# Reading a minibinder interface on a sponge EGF-like domain-containing protein

The target, an EGF-like domain-containing protein from Amphimedon queenslandica (possibly one domain of it): MLQVSTPSFNRTSYQEYSSPAPISLTTSISLSFHPTSSNGLILYIGDVSTTRDFLSLSLVSGRIQLRYDLGSGVAIIASSSVIPLNQWTSVTVNRVRKDGILVVDGVSTNGSSPGFAGLLNPVGNLYIGGGAGGVGGYQVSPNAGSHVGLTGCVDTATLRVNSFGLGAVISSRGVIQCQVDPCSHSPCQNGGSCVSSDLTYSCVCPLGYSGDQCQE

The starting 66-residue minibinder: MSLEEEVDKIIDKIKSMSKEDKKKYVKENGLEISIKLLEAIKEEGKLTPDNEKVVDAFLEFLKEKQ

This is the structural model for those sequences.
């Protein structure tokens, strides 16, 4: 039984990962997070290319915003309501070319980016809870929804990008252990039973299933 | 990380999926978005005849679920 821990972020924090999968034609993201403030950058993928392609997921005045620019202008897709703080929220994103769908706790909204560009071609790594730190703040697109980091937790162990989990952390800043019961958002799949200990969790899997979350 | 590599990885995933895997994929991603993806792959990928058959078979599967 493998113990899993969950990161907590605080406004200037981040974790950096290499991109786990190609995301040019399509981008699918699933994650759960527990915000304690109404503004903050949840996930950022971007570059410094001449097109300034990026994709971000952020809280903006309590609403989740999916934003992306494929090279011909920004899409902004917001959750239909303000999400509650101090609770776990489930988020999925699906983009195929210009068209995006944001689903927050089962409620969907959609939109599209303008122009002809249909491929996301970012240069850079994937960031959780913030972006790359530099003099004077994060190095993210001016059109990202938030330029401050998330305050709260992200369940990075179950996060998926195009069906792939995150790899090892490349770098991090200001990250501590999430102080919320790790079992409260049901991280175990396929009928697995969640057991928490010391702010980490493990899954007891039914017959025929394996993996940290019984996903295999 | 070329578009061709991305399309190839998606096709390889489709080839590896059982009928049960395909049902799970649709449940997790949605029927309409799955159809959009396969149609986009056909438009972008310049697929080999074999790969086009793989994509068309999955499209046929999805359209039966409509």
């Amino acid at each position: 039984m493998l113990q899993v821990s969950t990161p907590s972020f605080n406004r200037t924090s981040y974790q950096e990962y290499s991109s786990p999968a190609p995301i040019s034609l399509t981008t699918s993201i699933s994650l759960s997070f527990h915000p304690t403030s109404s503004n903050g950058l949840i996930l950022y993928i971007g570059d410094v290319s001449t097109t300034r392609d990026f994709l971000s997921l952020s809280l903006v005045s309590g609403r989740i915003q999916l934003r992306y620019d494929l090279g011909s202008g920004v899409a902004i897709i917001a959750s239909s309501s303000v999400i509650p703080l101090n609770q776990w929220t489930s988020v999925t994103v699906n983009r195929v070319r210009k068209d995006g769908i944001l689903v927050v706790d089962g409620v969907s909204t959609n939109g599209s980016s303008p122009g002809f560009a249909g491929l996301l071609n970012p240069v850079g790594n994937l960031y959780i809870g913030g972006g790359a730190g530099g003099v004077g703040g994060y190095q993210v697109s001016p059109n990202a929804g938030s330029h401050v980091g998330l305050t709260g937790c992200v369940d990075t162990a179950t996060l998926r990008v195009n069906s792939f989990g995150l790899g090892a952390v490349i770098s991090s800043r200001g990250v501590i252990q999430c102080q919320v019961d790790p079992c409260s958002h049901s991280p175990c799949q396929n009928g697995g039973s969640c057991v928490s200990s010391d702010l980490t969790y493990s899954c007891v899997c039914p017959l025929g299933y394996s993996g940290d979350q019984c996903q295999e | 990380m070329s578009l061709e590599e991305e399309v190839d990885k998606i096709i390889d995933k489709i080839k590896s999926m059982s009928k049960e895997d395909k049902k799970k994929y649709v449940k997790e991603n949605g029927l309409e978005i799955s159809i959009k993806l396969l149609e986009a792959i056909k438009e972008e990928g310049k697929l080999t005849p074999d790969n086009e058959k793989v994509v068309d078979a999955f499209l046929e599967f999805l359209k039966e679920k409509q």

The site combined a target loop running from P22 to L25, strands carrying T26, N94, V96, D99 and I101, and the loop residues R97, L119 and S163. The binder's first helix lay along the P22 loop, while its third faced V96 and the charged R97 and D99.

All structures and outcomes here were computed, and none was measured in an experiment. Each round made one or more swaps in the binder and was compared with the template, the best design up to that point.

## Round 1: K36E + E44Q

Predicted affinity fell sharply with K36E + E44Q, and the binder could not be placed reliably. In the template's third helix, K36 had touched target V96 and formed a salt bridge with D99, while E44 paired with R97. Reversing one charge and neutralizing the other plausibly undid both pairings, though neither swap was tested alone.

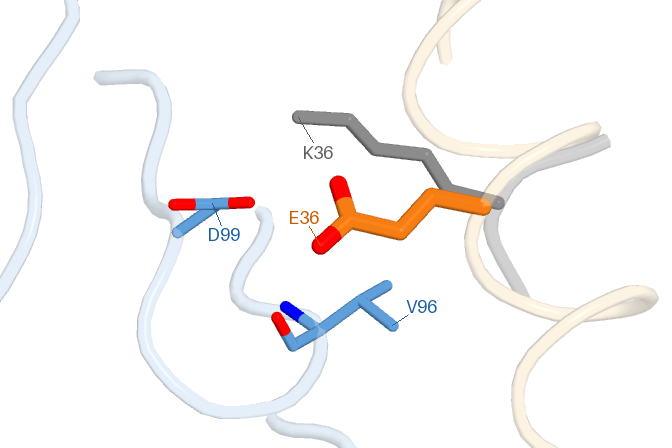
K36E near target V96 and D99, with the old side chain gray, the new one orange and target residues blue. Only one of the repeated predictions is pictured each time, with dashes for its possible hydrogen bonds; the description keeps to bonds found in a majority of the models.

## Round 2: I33V

I33V left predicted affinity essentially unchanged, so the template stayed. On the third helix, isoleucine had reached target N94, V96 and I101, whereas the smaller valine met only N94. The lost contacts apparently contributed little here.

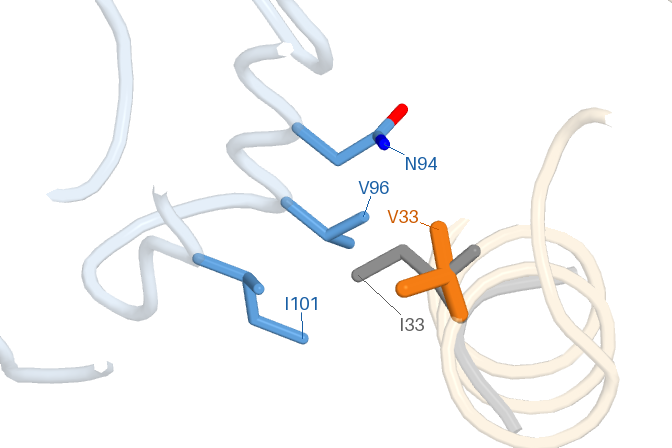
I33V beside target N94, V96 and I101.

## Round 3: E6L + A40D

E6L + A40D was computed to be strongly unfavorable and yielded no dependable pose. E6, on the first helix, had rested along target P22 to L25 and hydrogen-bonded to the backbone of S24, L25 and T26, which a leucine side chain cannot do. A40, on the third helix, had sat against target L25 and R97, where aspartate may have been too bulky or polar. Either swap could explain the loss.

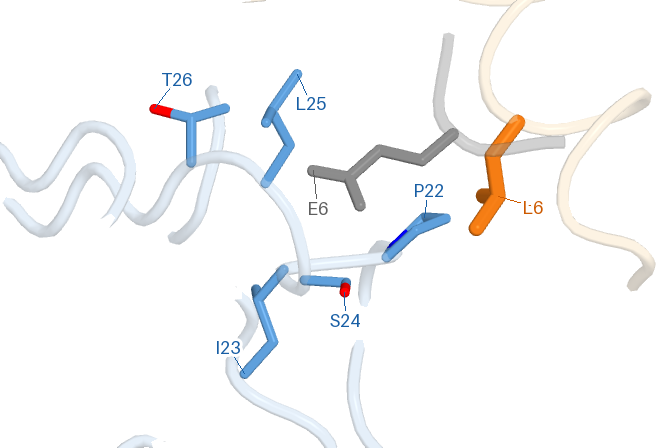
E6L with target P22 through T26, the variant overlaid on the earlier design's pose.

## Round 4: N29H

With N29H, predicted affinity rose, and the variant became the template. On the second helix, asparagine had only grazed target S28 and N94. Histidine hydrogen-bonded to S28 and lay against N94, suggesting that a larger polar side chain could better reach these strands.

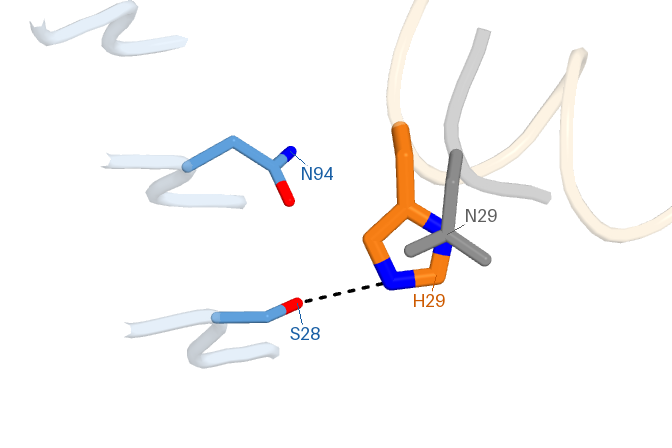
N29H next to target S28 and N94.

## Round 5: E44D

E44D brought a large fall in predicted affinity and was discarded. Aspartate kept the salt bridge to target R97 but lost glutamate's close packing against that residue, while binder E6 picked up target I23. The charge was the same, so the shorter reach probably mattered, although these modest changes hardly account for so large a drop.

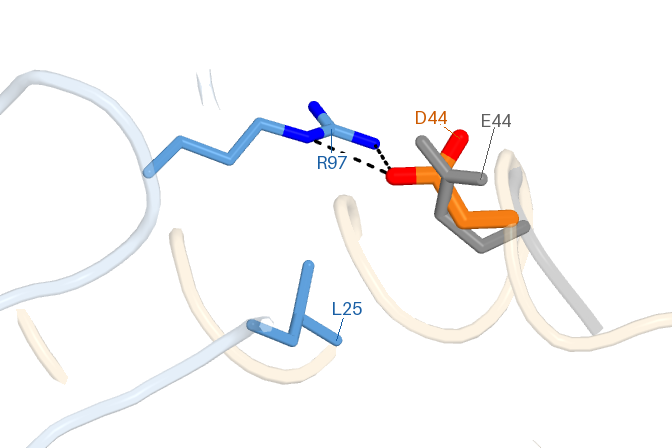
E44D with target L25 and R97.

## Round 6: E6D + L37Y

Predicted affinity dropped steeply for E6D + L37Y, and the docking became uncertain. Aspartate may have been too short to reproduce E6's hydrogen bonds to the target backbone. Equally, tyrosine may have crowded the third-helix spot where L37 had fitted against target T26 and V96.

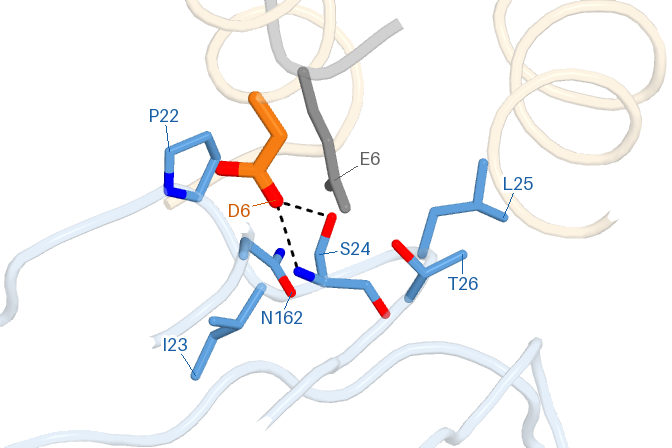
E6D with target P22 through T26 and N162.

## Round 7: I33F + K46F

I33F + K46F was computed to be favorable, and both swaps entered the template. Phenylalanine 33 kept isoleucine's contacts with target N94, R95 and V96 but gave up I101. Binder H29 moved its hydrogen bond from target S28 to N94, and binder E44 gained contact with target L25.

Position 46, in a binder loop, had no consistent target contact before or after. A flat ring lying across the strands at 33 was therefore the likelier explanation, but the pair was never separated.

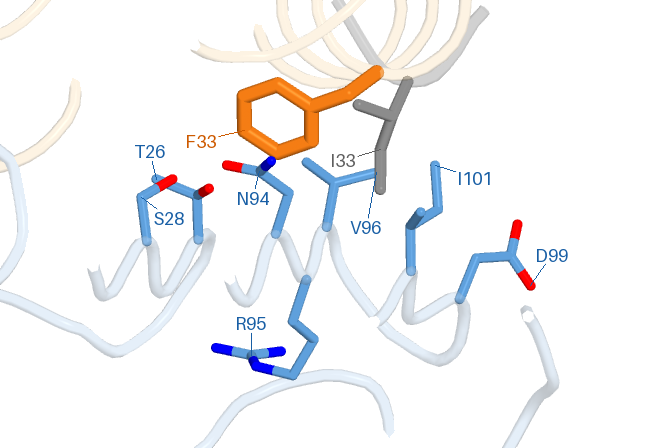
I33F among target residues including N94, R95, V96 and I101.

## Round 8: E32R + L37Q

E32R + L37Q lowered predicted affinity greatly, and the binder adopted a different pose. On the third helix, E32 had made no lasting target contact, whereas arginine met target N162 and F164. Glutamine 37 lost leucine's contact with target T26 and merely brushed S163. New contacts in a shifted pose need not be gains, and the shift could have come from either swap.

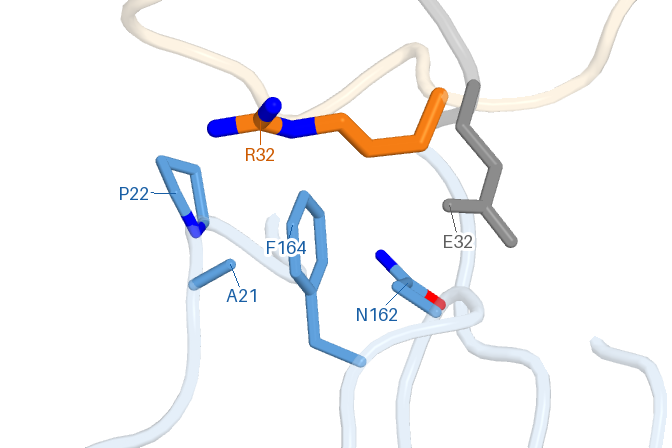
E32R with target A21, P22, N162 and F164, the old binder overlaid on the new pose.

## Round 9: M1F + K9I

Predicted affinity rose with M1F + K9I, and both were carried forward. M1 at the binder's N-terminus and K9 on its first helix had each touched target P22. Their replacements kept that contact, with F1 adding target A21 and I9 adding F164. Fuller coverage of this nonpolar patch probably helped, though the share of each swap remained unknown.

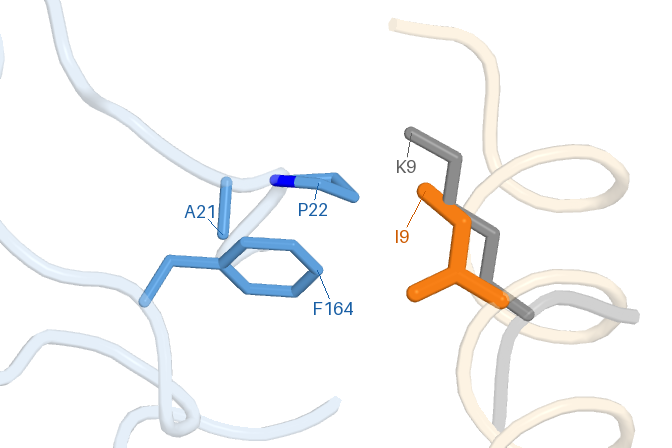
K9I beside target A21, P22 and F164.

## Round 10: F33R

On its own, F33R proved highly unfavorable in the computation. Arginine abandoned the ring's contacts with target N94, R95 and V96 for I101, and binder H29's hydrogen bond returned from N94 to S28. Since even small valine had been tolerated earlier, the likely problem was a long, charged side chain in a spot suited to nonpolar ones.

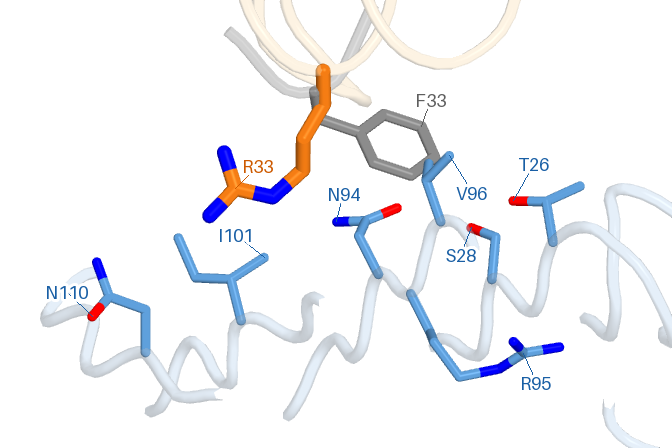
F33R among target residues including N94, R95, V96 and I101.

## Round 11: E28Q + E44I

Predicted affinity fell with E28Q + E44I, and the template was retained. On the second helix, position 28 lost a faint contact with target N94. Isoleucine 44 still touched target L25 but could not form the R97 salt bridge, while binder A40 gained packing against R97. The missing charge pair was a plausible cause, and the retained nonpolar contact may have softened the loss.

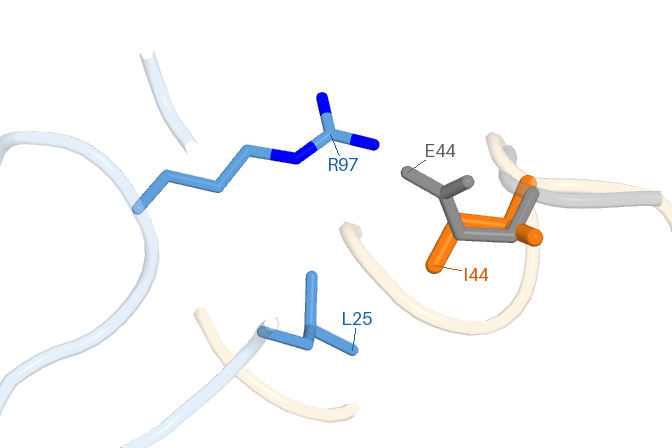
E44I with target L25 and R97.

## Round 12: E6Y + F33Y

E6Y + F33Y sent predicted affinity far down and left no trustworthy binding arrangement. Tyrosine at 6 replaced the compact carboxylate that had bonded to the target backbone with a bulky ring. At 33 it added a hydroxyl to the ring lying on target N94, R95 and V96. The first change looked more disruptive, but that was an inference.

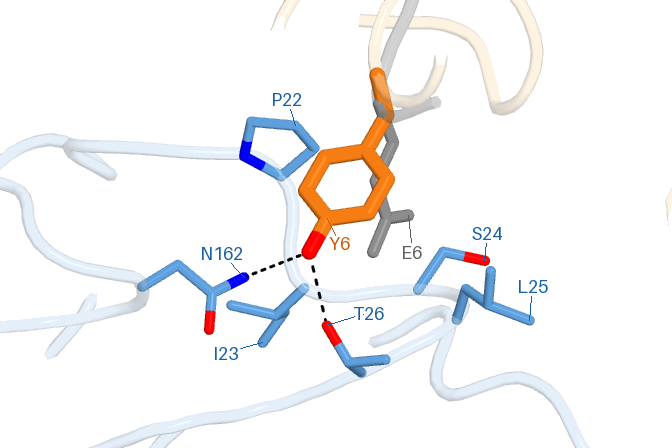
E6Y with target P22 through T26 and N162.

## Round 13: K13R + K36R

K13R + K36R was computed to be roughly neutral and was not adopted. On the first helix, R13 turned a marginal contact with target S163 into a hydrogen bond. R36 preserved the salt bridge to target D99 and also touched V96. Keeping the positive charges appeared sufficient, and the added contacts brought no evident benefit.

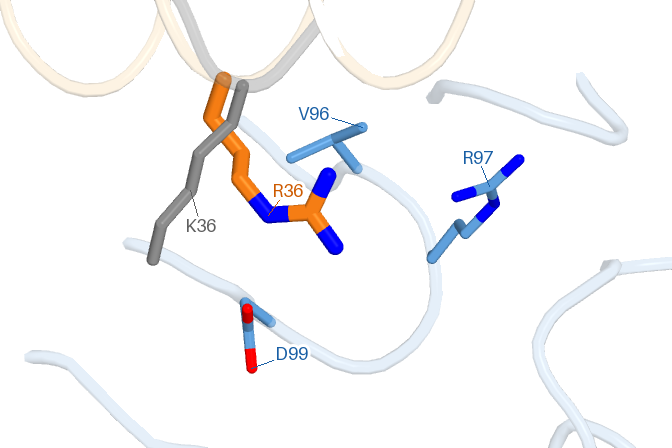
K36R near target V96, R97 and D99.

## Round 14: L3K + E43F

A large fall in predicted affinity followed L3K + E43F. On the first helix, L3 had nestled against target L25 and L119, and lysine retained only L119. On the third, phenylalanine traded E43's salt bridge with target R97 for a glancing contact. Charge had entered a nonpolar spot and left a charged one, and either mismatch could have been costly.

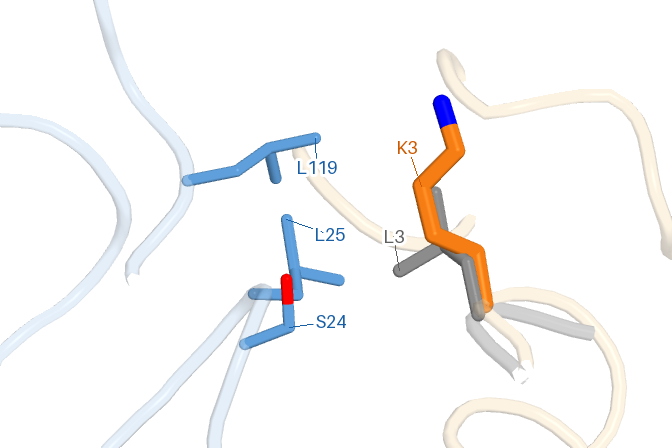
L3K beside target S24, L25 and L119.

## Round 15: H29F

H29F was computed to be very unfavorable and was set aside. Histidine had both leaned against target N94 and hydrogen-bonded to it, whereas phenylalanine only skimmed S28, N94 and S163. Together with round 4, this suggested that the position needed a well-placed polar group as well as a ring's reach.

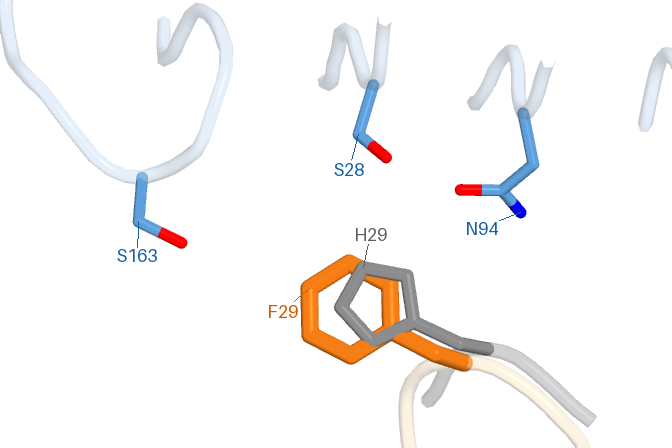
H29F near target S28, N94 and S163.

## The resulting design

The best design overall came from round 9 and carried M1F + K9I + N29H + I33F + K46F. Its predicted affinity was far above the start's, and its interface was modelled with confidence.

Its sequence: FSLEEEVDIIIDKIKSMSKEDKKKYVKEHGLEFSIKLLEAIKEEGFLTPDNEKVVDAFLEFLKEKQ

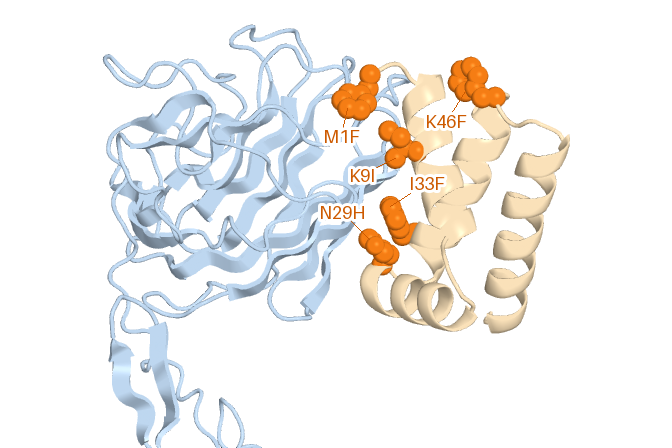
The whole final complex, with the target pale blue, the binder pale orange and side chains that differ from the start as orange spheres.

## What this target wants

The predictions favored nonpolar binder residues around the target's P22 loop: F1 and I9 over A21, P22 and F164, and L3 against L25 and L119. Between them, binder E6 bonded to the backbone of target S24 to T26. Every variant replacing it lost a reliable pose, although each carried a second swap.

Across the target strands, the predictions favored histidine at binder position 29 and a nonpolar residue at 33, with phenylalanine in the best design. Binder L37 and the small A40 seemed worth keeping, on evidence from paired swaps. Charges were best matched by lysine or arginine at binder 36 facing target D99, and glutamates at 43 and 44 facing target R97.

Single swaps argued most clearly against phenylalanine at 29, arginine at 33 and the shorter aspartate at 44. Paired swaps also cautioned against disturbing E6, breaking the salt bridges or placing charge at position 3.